# Designing a minibinder against an XRE family transcriptional regulator

The target is an XRE family transcriptional regulator from the Bacteroidota/Chlorobiota group.

Target sequence: MKTYTLDEVQDKLIGKHGTPERERFEYELQMDLIGQAIKQTRQERNLTQEALGKLIGVQKSQISRIESNASNVTIDTLMRVFNALQAKVKFQVELPHCKISVGQ

Starting binder sequence: MKYLFEVEVDGELIKVFEFYNENGIPKVLLEVPDNIEITKSILREILMIYLFEVQERKYVLVNSNGRFSLVTEEEFYQ

In silico complex, binder last:
Amino acid sequence: MKTYTLDEVQDKLIGKHGTPERERFEYELQMDLIGQAIKQTRQERNLTQEALGKLIGVQKSQISRIESNASNVTIDTLMRVFNALQAKVKFQVELPHCKISVGQ
Amino acid sequence: MKYLFEVEVDGELIKVFEFYNENGIPKVLLEVPDNIEITKSILREILMIYLFEVQERKYVLVNSNGRFSLVTEEEFYQ
Repeated sequence: MKTYTLDEVQDKLIGKHGTPERERFEYELQMDLIGQAIKQTRQERNLTQEALGKLIGVQKSQISRIESNASNVTIDTLMRVFNALQAKVKFQVELPHCKISVGQ
Repeated sequence: MKYLFEVEVDGELIKVFEFYNENGIPKVLLEVPDNIEITKSILREILMIYLFEVQERKYVLVNSNGRFSLVTEEEFYQ
């Protein structure tokens, strides 16, 4: 048995923080997390992918793709999905002089 | 040291633990059988389980520089 920290494995296999490879890996992981959150919430509501698709006007296959990875999903589509799932969504944009909030 | 979960690879188990280092910062430890090599795919699976299922955190979706990211509620309100 050998032991490693998760940080050590990431640094070795992907690259250290700040490198393009590490930033891309972390971005893709975040898109996967968004998709998983949608999937889990849909399942908690006892909805099929087809049923969710009907609620927002998209095909089952598009729901499947979003749940696998949320890359290139528009804000409109995300808001429609989360509204159909009765989930609260908060978008915040930080600018040098203010915060802008949309939703809740 | 606290056990979190395990992942099966080729009939063997990779066990995942949480521990605190000298500065009180939580770290994740992997106990890996000698005959198993961690791949990027295995690493990604471990990260997804840890971040999504074990942490049970509330997340905020943030748009920064035209990219969406998911940050913990704690990080966002900091």

Every structure and effect described here comes from computation, not measurement.

## 1. p.Asp34Tyr

Is the candidate with p.Asp34Tyr predicted to be a stronger binder than the starting design, or a weaker one?

Result: Neither; it is about equivalent. In this binder loop, both aspartate and tyrosine rest against target Met1 and hydrogen-bond to its backbone. The ring also reaches target Lys2, without evident benefit, so the starting design remains the best design so far.

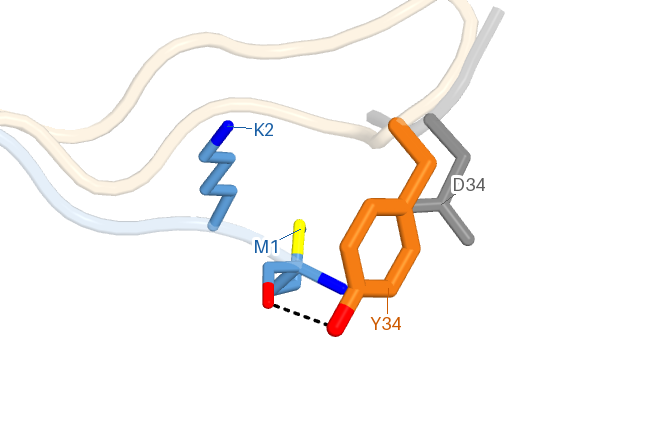
Binder p.Asp34Tyr, with the old side chain gray, the new one orange, and target Met1 and Lys2 blue. Dashes in these pictures mark polar contacts in a single prediction; the text goes by what most predictions agree on, which may be fewer bonds.

## 2. p.Phe52Leu

What does p.Phe52Leu do to predicted affinity?

Result: It leaves it about unchanged. Phe52, in the binder's first helix, lies against target helix residues Leu33, Gln36, Ala37 and Gln40. The smaller leucine keeps only the glutamines. New contacts from binder Val60 and Tyr77 to target Gln92 may offset that loss. The replacement is not kept.

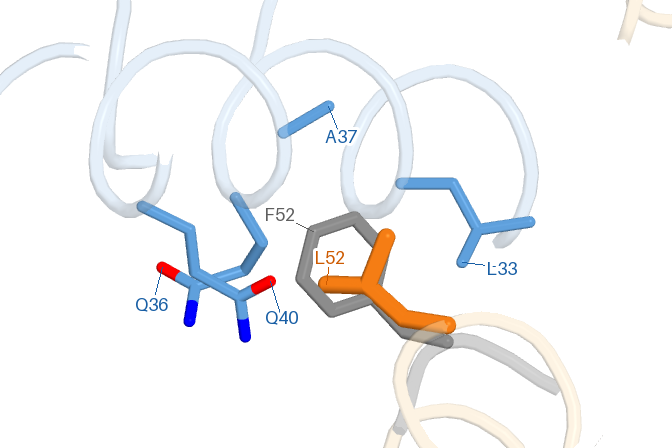
Binder p.Phe52Leu with target Leu33, Gln36, Ala37 and Gln40.

## 3. p.Tyr77Phe

Is p.Tyr77Phe harmful or helpful to modelled binding?

Result: Neither, apparently. Tyr77, in the binder's second helix, hydrogen-bonds to target Lys90. Phenylalanine lacks the hydroxyl and only grazes that lysine, which suggests the bond contributes little here. Tyrosine stays.

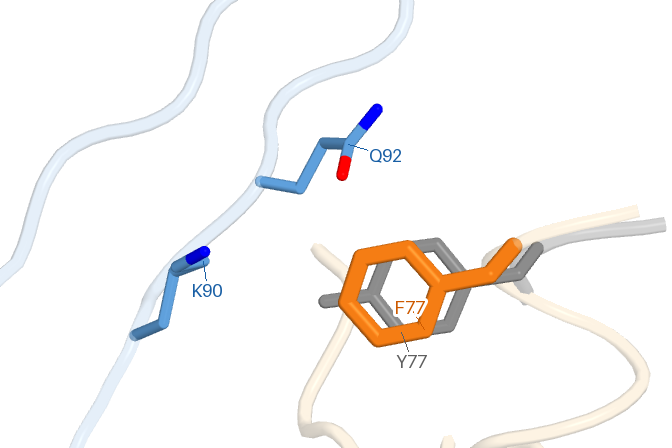
Binder p.Tyr77Phe with target Lys90 and Gln92.

## 4. p.Phe19Tyr

Does p.Phe19Tyr impair predicted binding?

Result: No; it is left essentially intact. This position in the binder's second strand is peripheral, and either ring just brushes target Thr5. The added hydroxyl finds no steady partner on the target and is not carried forward.

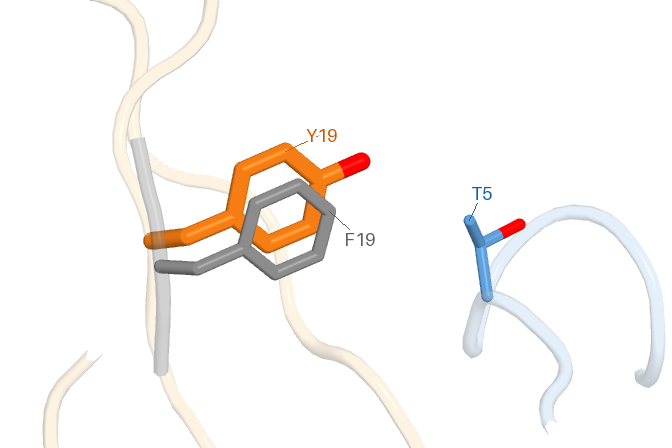
Binder p.Phe19Tyr with target Thr5.

## 5. p.Leu70Phe

How does predicted affinity change with p.Leu70Phe?

Result: It holds roughly steady. From the binder's fifth strand, leucine and phenylalanine both meet target Leu33 and Ile34. This hydrophobic patch seems to accept either shape without rewarding the extra bulk. Leucine stays.

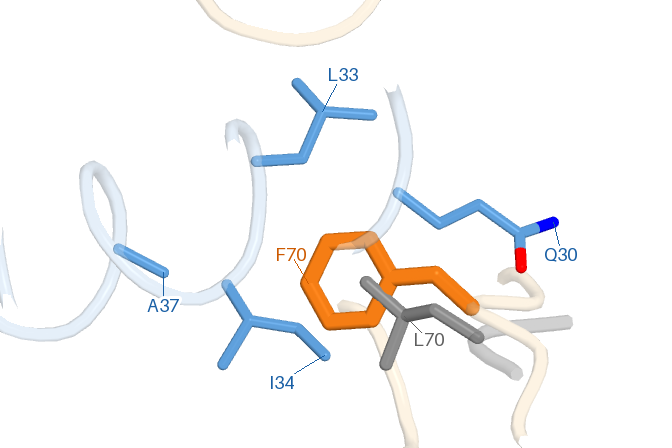
Binder p.Leu70Phe with target Gln30, Leu33, Ile34 and Ala37.

## 6. p.Val28Thr

Which way does computed affinity move with p.Val28Thr?

Result: It more or less stays put. Val28, in the binder's third strand, nestles against target Leu6, and their backbones share a hydrogen bond. Threonine, similar in shape though more polar, preserves both interactions. Added contacts elsewhere with target Leu6 and Gln92 bring no clear gain, and the starting design is retained.

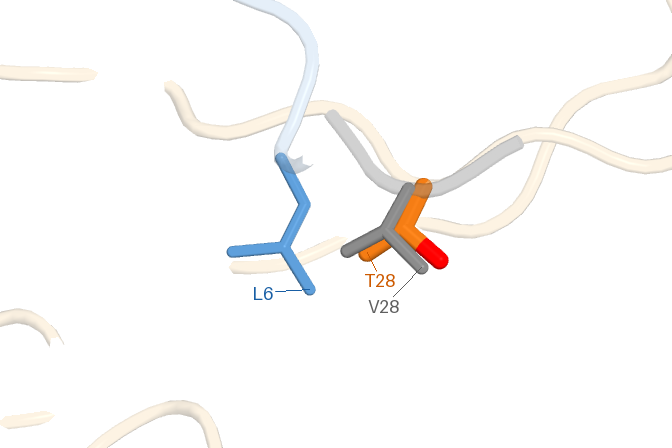
Binder p.Val28Thr with target Leu6.

## 7. p.Tyr59Gly

Is the p.Tyr59Gly candidate expected to bind more strongly than the best design so far, or more weakly?

Result: Far more strongly, by prediction. Tyr59, in the binder's fourth strand, has no consistent contact with the target, and glycine merely skims target Lys88. Nearby, however, binder Leu61 gains a backbone hydrogen bond with target Lys90 and packing against target Phe82, while binder Phe76 settles against the same lysine.

Removing the ring, or freeing the backbone, may let this strand pair with the target's strand. The candidate becomes the best design so far, and Gly59 is carried forward.

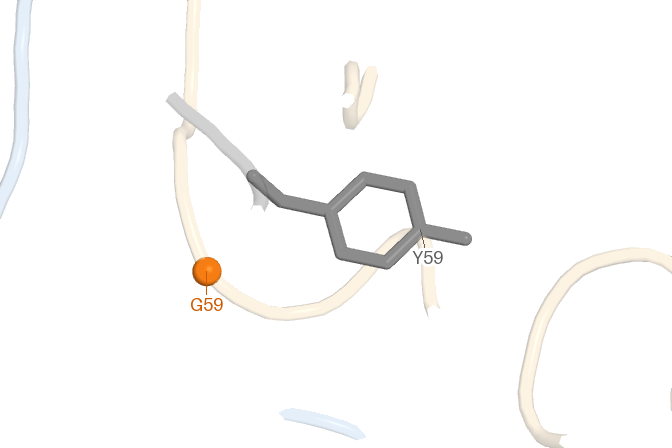
Binder p.Tyr59Gly, with the old binder laid onto the new pose and no target residue close enough to draw.

## 8. p.Phe52Met

With binder Gly59 in place, what does p.Phe52Met do to predicted affinity?

Result: It lowers it. Methionine keeps target Leu33 and Gln36 but gives up Ala37 and Gln40, so a flexible chain may cover this helix less well than a ring. The backbone bond from binder Leu61 to target Lys90 also disappears, as do fifth-strand contacts with target Tyr27 and Gln30. Phenylalanine stays.

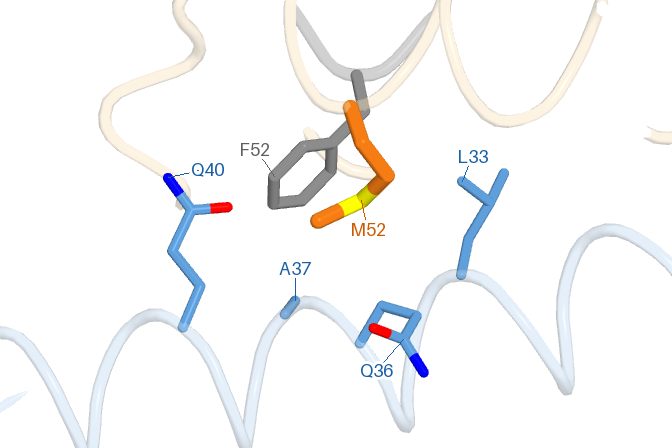
Binder p.Phe52Met with target Leu33, Gln36, Ala37 and Gln40.

## 9. p.Ile38Glu

Does p.Ile38Glu help or harm modelled binding?

Result: It harms it greatly, apparently. Ile38, in a binder loop, leans on target Val9, whereas glutamate makes no lasting contact. A charged group probably suits this nonpolar spot poorly. Binder Asp34, Lys40 and Leu43 also lose packing against target Met1, Ile14 and Leu13, respectively. New contacts from binder Leu30 and Ile36 do not compensate, and the replacement is dropped.

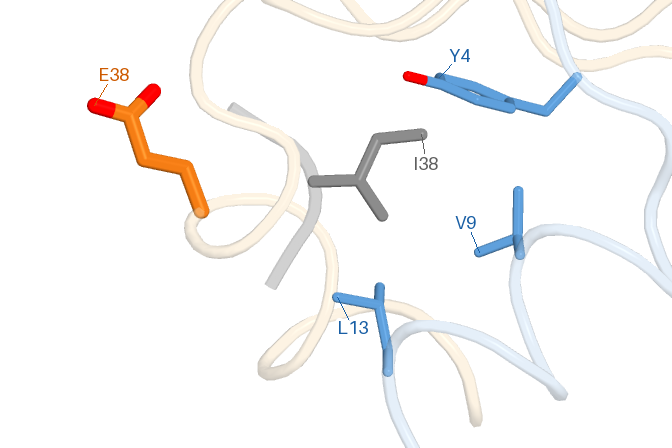
Binder p.Ile38Glu with target Tyr4, Val9 and Leu13.

## 10. p.Phe52Thr

Does p.Phe52Thr impair predicted binding?

Result: Yes, it does. Of the target residues under the phenylalanine ring, threonine reaches only Leu33. It is probably too short to span this surface, and its branched shape is less suited to a helix. Binder Leu61 also loses its hold on target Ile34, Phe82 and Lys90. The candidate is set aside.

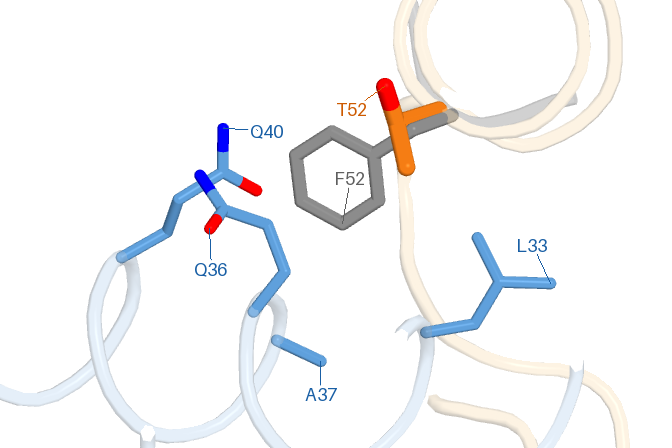
Binder p.Phe52Thr with target Leu33, Gln36, Ala37 and Gln40.

## 11. p.Phe52Leu

How does predicted affinity change when p.Phe52Leu is made in the binder carrying Gly59?

Result: It falls. Leucine touches target Leu33 and Gln36 but misses Ala37 and Gln40, and binder Leu61 again parts from target Ile34, Phe82 and Lys90. The same replacement is neutral in candidate 2, perhaps because the starting design has no such Phe82 or Lys90 contact to lose. Phenylalanine is retained.

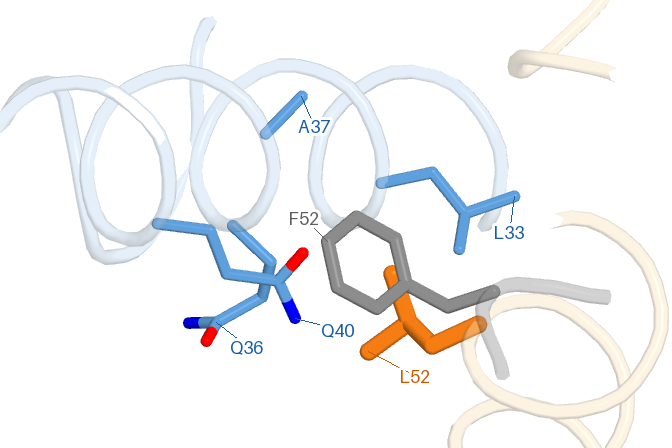
Binder p.Phe52Leu with target Leu33, Gln36, Ala37 and Gln40.

## 12. p.Leu43Lys

In which direction does computed affinity move with p.Leu43Lys?

Result: Sharply downward. Leu43, in the binder's first helix, sits among target Val9, Gln10, Leu13, Ile14 and Phe25. Burying a lysine charge in this largely hydrophobic pocket would likely be costly. The candidate cannot be placed reliably on the target, so its contacts are unknown. Leucine stays.

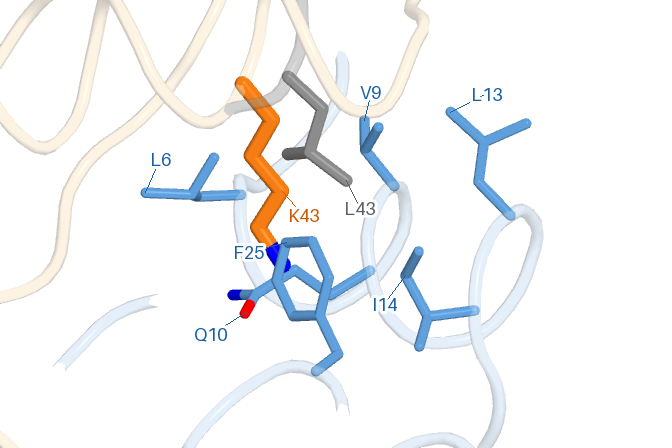
Binder p.Leu43Lys laid onto the earlier design's pose, with target Leu6, Val9, Gln10, Leu13, Ile14 and Phe25.

## 13. p.Ser69Tyr

Which better describes the p.Ser69Tyr candidate: a stronger predicted binder than the best design so far, or a weaker one?

Result: Neither; the two are comparable. Serine and tyrosine both contact target Gln30 from the binder's fifth strand, so there seems to be room for a ring. Binder Ser64, Leu70 and Tyr77 add contacts with target Gln92, Ala37 and Lys88, respectively, yet no advantage follows. Serine stays.

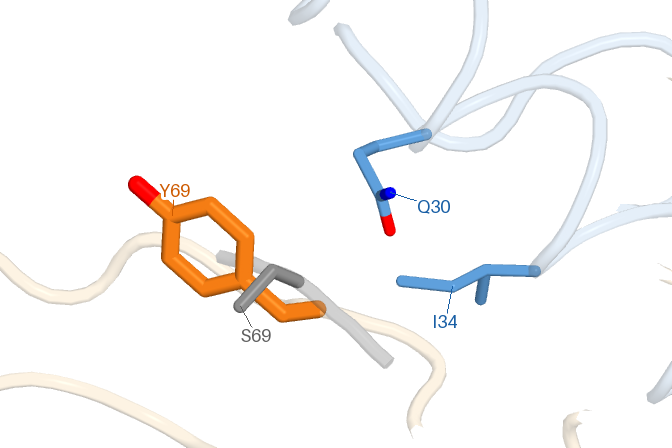
Binder p.Ser69Tyr with target Gln30 and Ile34.

## 14. p.Phe52Tyr

What is p.Phe52Tyr expected to do to affinity?

Result: It is predicted to lower it. Tyrosine keeps all the ring's partners and adds a hydrogen bond to target Gln40, so local contacts do not explain the decline. Farther away, binder Leu61 loses target Phe82 and Lys90, and binder Asn63 loses target Phe91. Accommodating the hydroxyl may shift the binder enough to disturb strand pairing. The replacement is dropped.

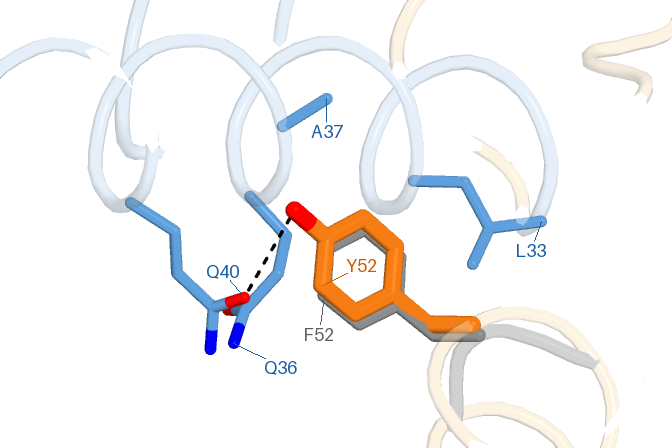
Binder p.Phe52Tyr with target Leu33, Gln36, Ala37 and Gln40.

## 15. p.Lys58Arg

Is p.Lys58Arg harmful or helpful to modelled binding?

Result: Helpful, apparently. Lys58, in the binder's fourth strand, only brushes target Ala37 and Gln40. Arginine keeps the positive charge and grazes just Gln40, so its own contacts explain little.

Along the strand, binder Val60 gains packing against target Phe82 and a backbone hydrogen bond with target Lys88. Binder Leu61 gives up target Ile34, Phe82 and its backbone bond with Lys90. This exchange suggests that the strand slides into a more favorable alignment. Arg58 joins Gly59 in the best design so far.

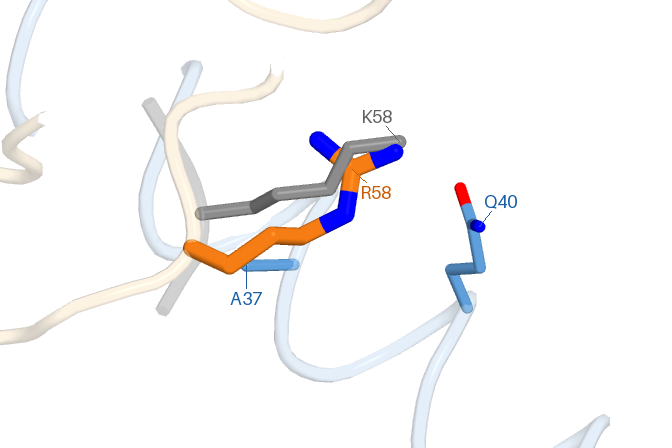
Binder p.Lys58Arg with target Ala37 and Gln40.

## 16. p.Ser69Arg

Does p.Ser69Arg impair predicted binding?

Result: Yes, severely. Binder Ser69 now lightly touches target Gln30 and Ile34, while arginine finds no stable partner. Binder Val60 loses target Phe82, Lys88 and Val89. Since tyrosine is tolerated here, albeit in an earlier design, charge or reach seems a likelier cause than bulk alone. Serine is retained.

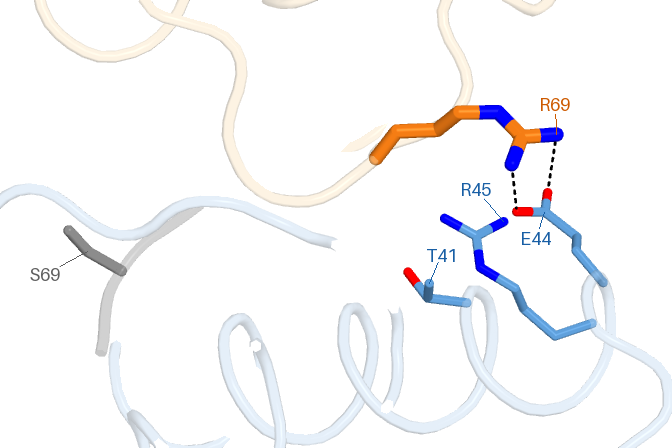
Binder p.Ser69Arg, with the old binder laid onto the new pose, and target Thr41, Glu44 and Arg45.

## 17. p.Phe52Met

How does predicted affinity respond to p.Phe52Met in the binder carrying Arg58 and Gly59?

Result: It falls steeply. Methionine again keeps target Leu33 and Gln36 while losing Ala37 and Gln40, and binder Val60 separates from target Phe82, Lys88 and Val89. Gains elsewhere, including a salt bridge from binder Arg67 to target Glu26, do not make up for this. The ring may help position the binder for strand pairing, and it stays.

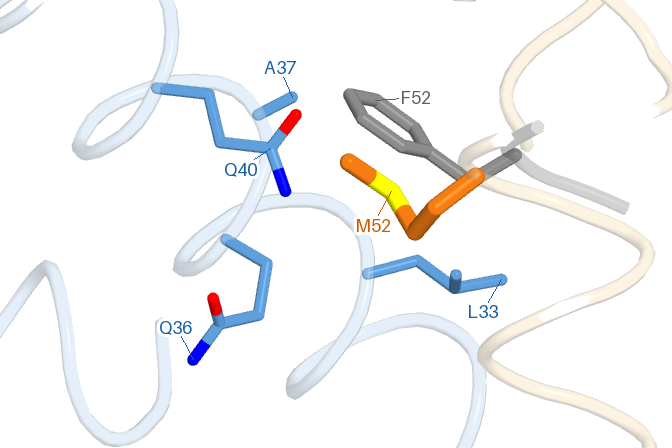
Binder p.Phe52Met with target Leu33, Gln36, Ala37 and Gln40.

## Which design is best overall?

Candidate 15, carrying p.Lys58Arg and p.Tyr59Gly, is predicted to bind far better than the starting design, and its interface is modelled with confidence.

Final binder sequence: MKYLFEVEVDGELIKVFEFYNENGIPKVLLEVPDNIEITKSILREILMIYLFEVQERRGVLVNSNGRFSLVTEEEFYQ

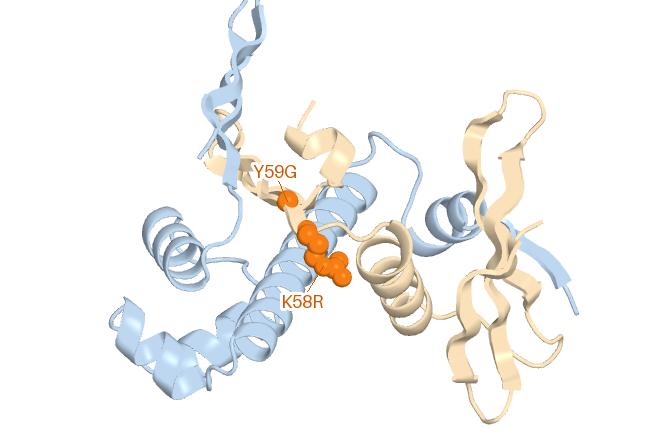
The final complex, with the target pale blue, the binder pale orange, and the replacements p.Lys58Arg and p.Tyr59Gly as orange spheres.

## What does this target want from a binder?

The predictions favor backbone pairing at both ends of the target. Binder Val28, Leu30 and Val32 pair with target Leu6, Tyr4 and Lys2, while binder Val60, Val62 and Ser64 bond along target Lys88, Lys90 and Gln92. Glycine at binder position 59, and arginine at 58 alongside it, appear to support the latter pairing while hardly touching the target themselves.

Against the target's helices, the predictions favor hydrophobic side chains: binder Ile38 on target Val9, binder Leu43 in the neighboring pocket, and binder Phe52 across target Leu33, Gln36, Ala37 and Gln40. Binder Leu47, Met48, Leu51 and Phe68 extend this surface, and binder Arg44 forms a salt bridge with target Asp32, though no candidate tests these. Binder positions 19, 28, 34, 70 and 77 each tolerate the one alternative tried.

The predictions argue against a negative charge at binder position 38 and a positive one at 43 or 69. Once Gly59 is present, they also favor phenylalanine at 52 over leucine, methionine, threonine and even tyrosine, whose extra hydrogen bond comes with a loss of strand pairing.